A nanobody interface with a Cro/Cl family transcriptional regulator

The starting design is a nanobody (VHH) that sits with its CDR2 and CDR3 loops against a Cro/Cl family transcriptional regulator from Eubacteriales, covering a short loop and the helices around it. All structures and binding outcomes described here are computational predictions, not experimental measurements.

Target sequence: MLQFNVQALLDKKDKTRYWLVKQMGTDYATVNKICDNASKSVRIDTLERLMKALDCEVQDLFTEE

Starting nanobody sequence: EVQLVESGGGLVQPGGSLRLSCAASGFTFSKDAMSWVRQAPGKGLEWVATIGSKGNYSDYVDSVKGRFTISRDNAKKSLYLQMNSLRAEDTAVYYCAKEDPNRPPFDSDYRGQGTLVTVSS

Folding the sequences together gives this model.
Amino acid sequence: MLQFNVQALLDKKDKTRYWLVKQMGTDYATVNKICDNASKSVRIDTLERLMKALDCEVQDLFTEE
Amino acid sequence: EVQLVESGGGLVQPGGSLRLSCAASGFTFSKDAMSWVRQAPGKGLEWVATIGSKGNYSDYVDSVKGRFTISRDNAKKSLYLQMNSLRAEDTAVYYCAKEDPNRPPFDSDYRGQGTLVTVSS
Repeated sequence: MLQFNVQALLDKKDKTRYWLVKQMGTDYATVNKICDNASKSVRIDTLERLMKALDCEVQDLFTEE
Repeated sequence: EVQLVESGGGLVQPGGSLRLSCAASGFTFSKDAMSWVRQAPGKGLEWVATIGSKGNYSDYVDSVKGRFTISRDNAKKSLYLQMNSLRAEDTAVYYCAKEDPNRPPFDSDYRGQGTLVTVSS
């Protein structure tokens, strides 16, 4: 099952959800849904903002199971 | 039960220095990011600084950058804030806060009782 890998990337970088909220210019509702894998969809522009904030490739944002 | 105890506050002249400490217990200190937040008289809580659980990342509110340094000692379960070049506007009660991943540091339910820093001539 495909899931977001964003929390793992934050942990690897020693960064917090607060940092990500500030970096993306978004809110906790958005970041929590992504980090907790509570969302079944994501806009492409949200993916682009995540890639820029986390300095990663699109495949890094996902993991299987 | 999470317990956080701040110390090291006091009265200091502008331009002076203080080092705040926070002793932590009741949770695995090395697994959580930690923050300092402060409350000036008659004001709301303001985020001051955050340090990652490994100590590899730290960030500061703009008004204290270059003057304050957050650090941690995971073996001693302690969080520190070195405050240099203190200004009157730094006068506040300083709280250490344990990360709540769903909420910003100034809304964390896990804060100590605070330590008062007064910067005054």

Residues are numbered sequentially along each chain, without an antibody numbering scheme. In the binder's CDR2, the backbone from Ser53 to Tyr57 makes hydrogen bonds to Asp14 in the target's loop, while Asp59 forms a salt bridge with target Lys22. Framework residue Trp47 and CDR3 residues Pro104, Pro105 and Phe106 gather around target Tyr18, and CDR3 also reaches target Arg17, Tyr28 and Asn32. Each variant carries a substitution in the binder and is compared with the baseline, the best design up to that point.

The Asn56Lys substitution in CDR2 leaves predicted affinity about the same. Both residues lie against target Asp14 and hydrogen-bond to it through the backbone, which suggests that the main chain does the work here. Asn56 is kept.

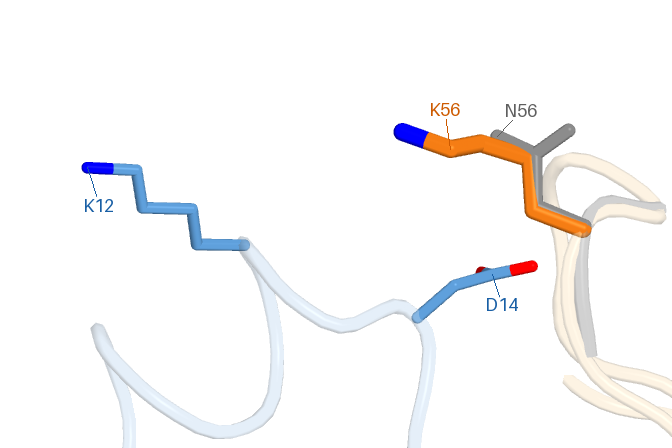
Asn56Lys, with the old side chain in gray, the new one in orange, and target Lys12 and Asp14 in blue. Dashes in these pictures mark polar contacts in a single prediction; some don't hold up in repeat predictions, and the text doesn't count them.

With Pro105Trp in CDR3, the modelled interface deteriorates severely. Proline rests against target Tyr18, whereas the tryptophan variant cannot be placed reliably on the target. The large indole may not fit, or the loop may need proline's rigidity, and the substitution is dropped.

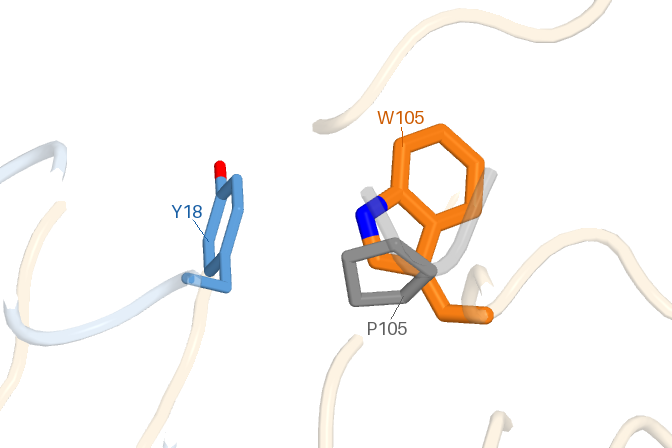
Pro105Trp beside target Tyr18.

Tyr57Arg, in CDR2, makes predicted affinity fall steeply. Tyrosine makes a backbone hydrogen bond to target Asp14 and lies across Asp14, Lys15 and Trp19. With arginine no dependable binding arrangement emerges, perhaps because a long, positively charged side chain is poorly suited to a site beside Lys15.

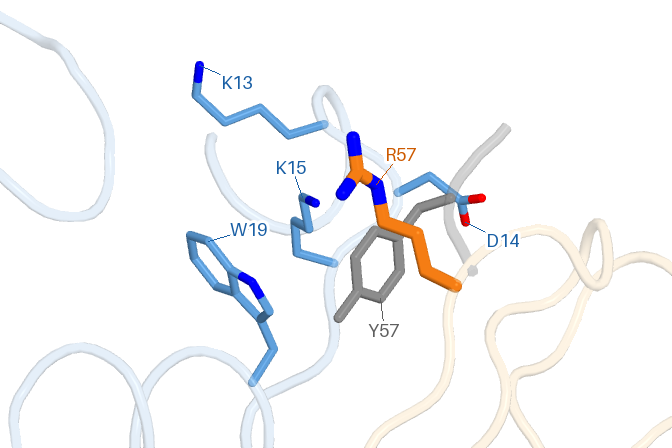
Tyr57Arg with target Lys13, Asp14, Lys15 and Trp19.

Ser53Ala, also in CDR2, raises predicted affinity and becomes the baseline. Serine hydrogen-bonds to target Asp14 through both side chain and backbone, and alanine retains only the backbone bond. The contacts alone do not explain the gain, although the hydroxyl may be dispensable where the main chain already satisfies the carboxylate.

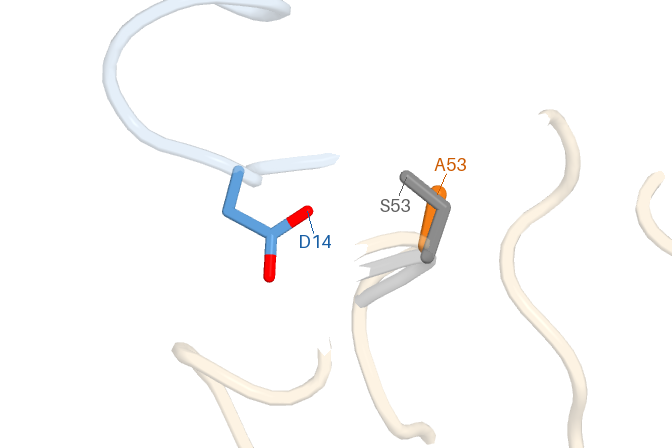
Ser53Ala next to target Asp14.

On this new baseline, Asn56His has no appreciable effect on the modelled interface. Histidine keeps the same backbone hydrogen bond and close contact with target Asp14, as lysine does. The position appears tolerant of different polar side chains, and asparagine stays.

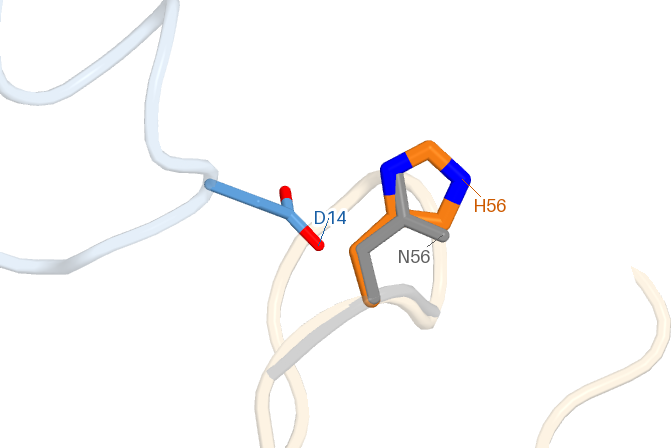
Asn56His alongside target Asp14.

The Lys54Gly variant has lower predicted affinity. In the baseline, this CDR2 lysine hydrogen-bonds to the backbone of target Asp11, leans against Asp14 and bonds to it through its own backbone. The glycine variant has no well-defined placement, possibly because removing the side chain both costs contact and loosens the turn that holds Asp14.

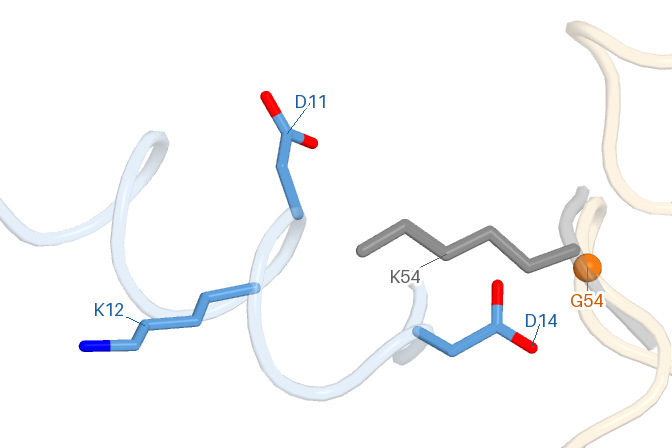
Lys54Gly with target Asp11, Lys12 and Asp14.

Arg103Asp reverses a charge in CDR3, and the modelled interface deteriorates. Either residue only grazes target Tyr28, so the local contacts offer little explanation. However, binder Tyr57 loses its backbone hydrogen bond to target Asp14, which hints at a shift in how the whole nanobody sits.

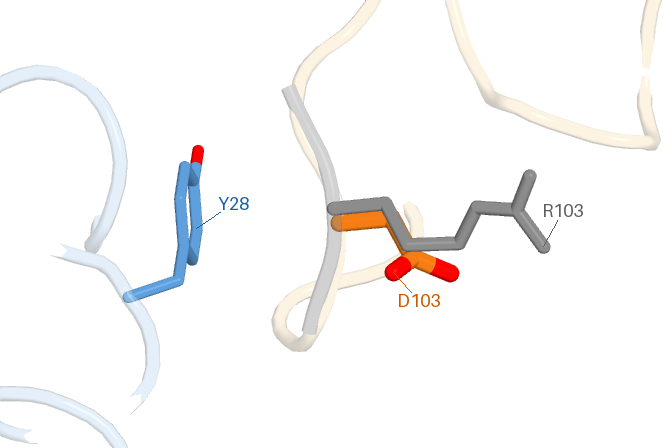
Arg103Asp near target Tyr28.

At the neighbouring position, Asn102His produces a large rise in predicted affinity. In the baseline, asparagine touches target Asn32 and hydrogen-bonds to it. Histidine stays against Asn32, now bonding to it through the backbone, and adds a hydrogen bond to target Asp36. The imidazole ring can donate a hydrogen bond to a carboxylate, and this link plausibly fastens CDR3 more firmly to the helix. The baseline now carries both Ala53 and His102.

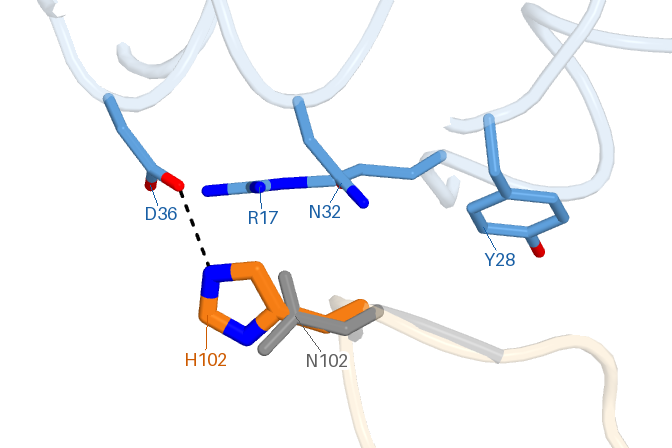
Asn102His among target Arg17, Tyr28, Asn32 and Asp36.

After Phe106Val in CDR3, predicted affinity is essentially unchanged. The phenyl ring contacts target Tyr18, while the smaller valine makes no persistent contact with the target. This part of the cluster around Tyr18 therefore seems to contribute little, but with nothing gained, Phe106 remains.

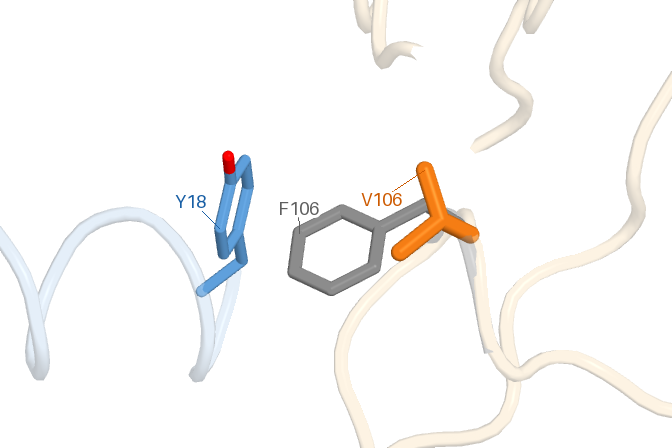
Phe106Val beside target Tyr18.

His102Tyr lowers predicted affinity. Tyrosine still hydrogen-bonds to target Asp36 and lies against both Asn32 and Asp36, but the backbone hydrogen bond to Asn32 is gone. The longer side chain may reach Asp36 only by displacing the main chain, so histidine is retained.

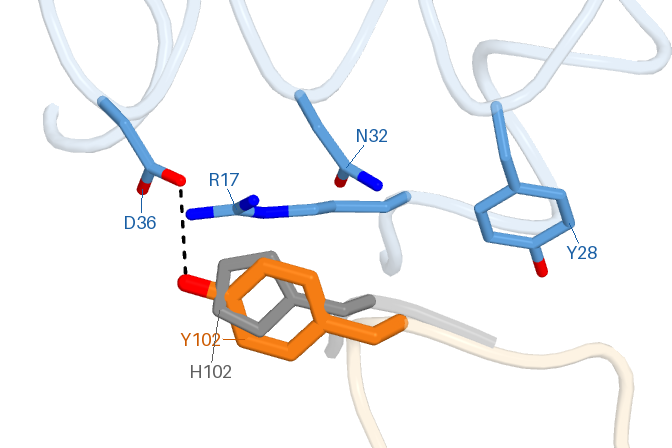
His102Tyr with target Arg17, Tyr28, Asn32 and Asp36.

With Tyr57Ser, predicted affinity holds roughly level. Serine gives up the contact with target Trp19 and the backbone bond to Asp14, yet still touches Asp14 and Lys15 and gains a hydrogen bond to Lys15. Binder Asp59 also switches its salt bridge from target Lys22 to Lys15. These polar contacts may offset the missing ring, and the baseline stands.

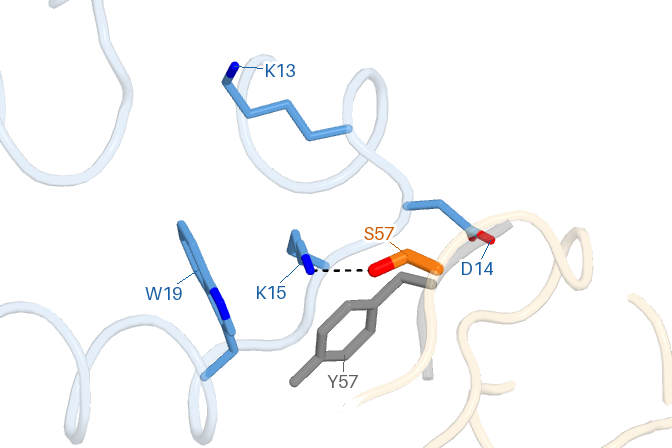
Tyr57Ser shown with target Lys13, Asp14, Lys15 and Trp19.

Gly52Arg in CDR2 brings a sharp deterioration in the modelled interface. Glycine only brushes target Asp14, but the arginine variant finds no convincing position on the target. There is probably too little room for a large side chain so close to the turn that binds Asp14.

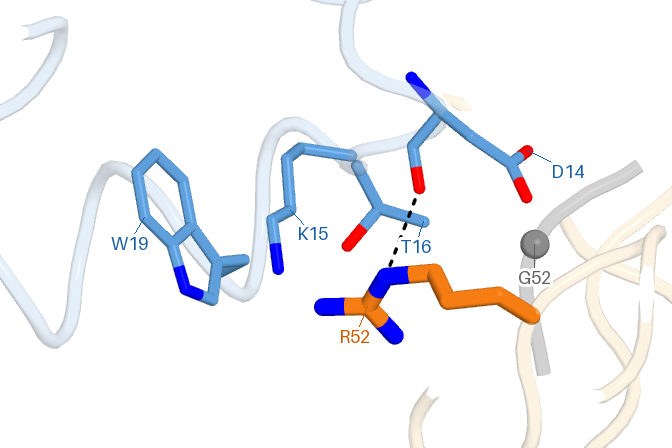
Gly52Arg with target Asp14, Lys15, Thr16 and Trp19.

Lys54Phe makes little difference to predicted affinity and is not carried forward. Phenylalanine loses the hydrogen bond to the backbone of target Asp11 but preserves both the contact and the backbone bond with Asp14. Set beside the glycine result, this suggests that a substantial side chain matters more here than a positive charge.

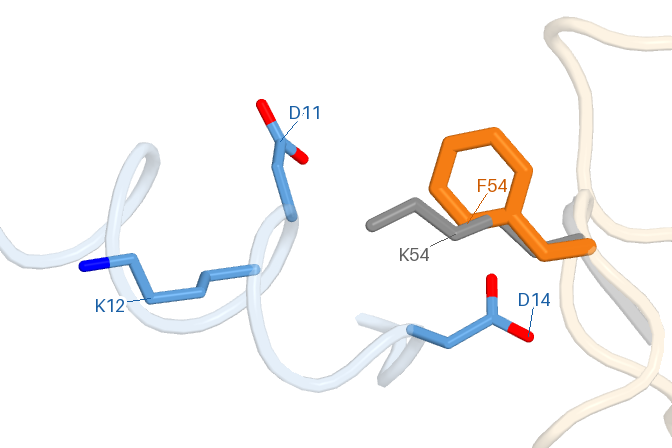
Lys54Phe near target Asp11, Lys12 and Asp14.

In the Tyr57Trp variant, predicted affinity falls a long way. Tryptophan still covers target Asp14, Lys15 and Trp19, but a hydrogen bond to the backbone of Asp14 replaces the one made by tyrosine's own backbone. Binder Gly55 and Asn56 lose their backbone bonds to Asp14, and Lys54 loses its bond to target Asp11. New contacts of binder Trp47 with target Lys22 and binder Glu99 with target Thr16 do not compensate. The bulkier ring seems to pry the CDR2 turn away from Asp14.

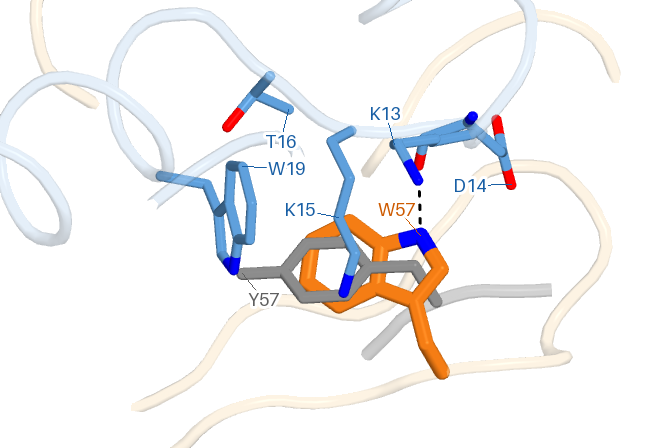
Tyr57Trp with target Lys13, Asp14, Lys15, Thr16 and Trp19.

Glu99His, in CDR3, causes the modelled interface to deteriorate. Glutamate scarcely reaches target Thr16, whereas histidine settles against it, but binder Pro104 loses contact with target Tyr18. Filling the space at Thr16 may disturb the seating of the rest of the loop.

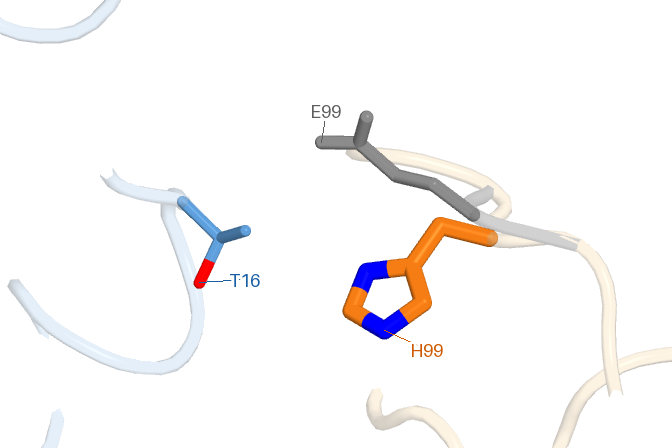
Glu99His next to target Thr16.

When Lys54Asp is introduced, predicted affinity falls. Aspartate keeps the contact and backbone bond with target Asp14, but loses the bond to Asp11 and brings its own negative charge close to Asp14. Because phenylalanine loses the Asp11 bond without evident cost, charge repulsion is the likelier cause.

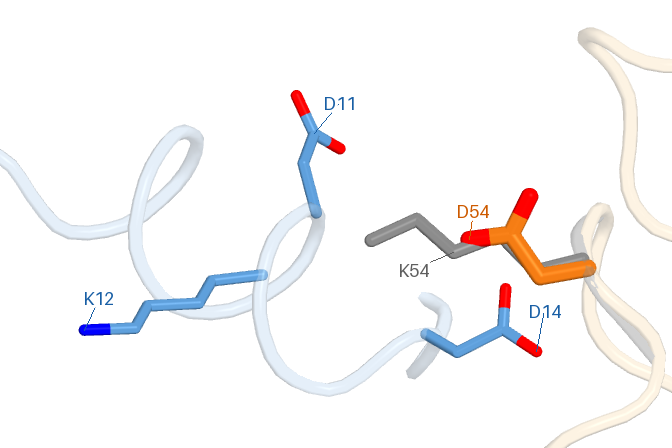
Lys54Asp alongside target Asp11, Lys12 and Asp14.

Tyr57Phe improves the modelled interface and is adopted into the baseline. Phenylalanine preserves the backbone bond to target Asp14 and the contacts with Asp14, Lys15 and Trp19, and binder Trp47 gains a contact with target Lys22. The hydroxyl thus appears unnecessary, and a plain phenyl ring may better suit the nonpolar surface formed by Trp19 and the aliphatic part of Lys15.

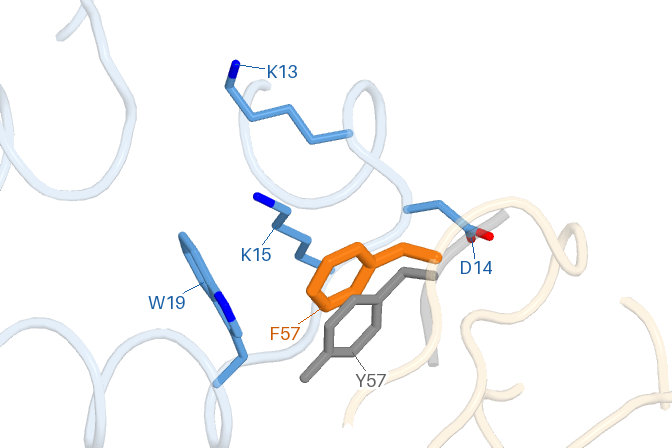
Tyr57Phe among target Lys13, Asp14, Lys15 and Trp19.

The best design overall combines Ser53Ala, Asn102His and Tyr57Phe. Its predicted affinity is far higher than that of the starting design, and its interface is modelled with confidence.

Final nanobody sequence: EVQLVESGGGLVQPGGSLRLSCAASGFTFSKDAMSWVRQAPGKGLEWVATIGAKGNFSDYVDSVKGRFTISRDNAKKSLYLQMNSLRAEDTAVYYCAKEDPHRPPFDSDYRGQGTLVTVSS

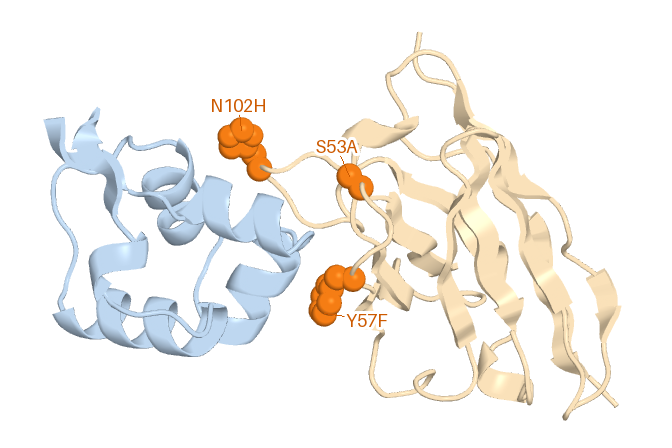
The final complex, with the target in pale blue, the binder in pale orange and the side chains that differ from the start as orange spheres.

Against this target, the predictions favor a binder whose backbone at positions 53 to 57 wraps target Asp14 in hydrogen bonds, with side chains that leave this turn undisturbed. That means glycine at 52, alanine in preference to serine at 53, and a sizeable, non-acidic residue such as lysine or phenylalanine at 54, while 56 accepts asparagine, lysine or histidine. At 57, phenylalanine fares best against target Lys15 and Trp19, although serine can match tyrosine with a different set of contacts.

In CDR3, the predictions favor histidine at 102, linking target Asn32 and Asp36. They also support keeping Pro104 and Pro105 against target Tyr18, where Phe106 matters less. Binder Trp47 and Asp59 complete the interface at target Tyr18 and Lys22, though neither is varied. The changes to avoid are arginine at 52, arginine or tryptophan at 57 and tryptophan at 105, which cost the most predicted affinity, followed by glycine or aspartate at 54, histidine at 99, tyrosine at 102 and aspartate at 103.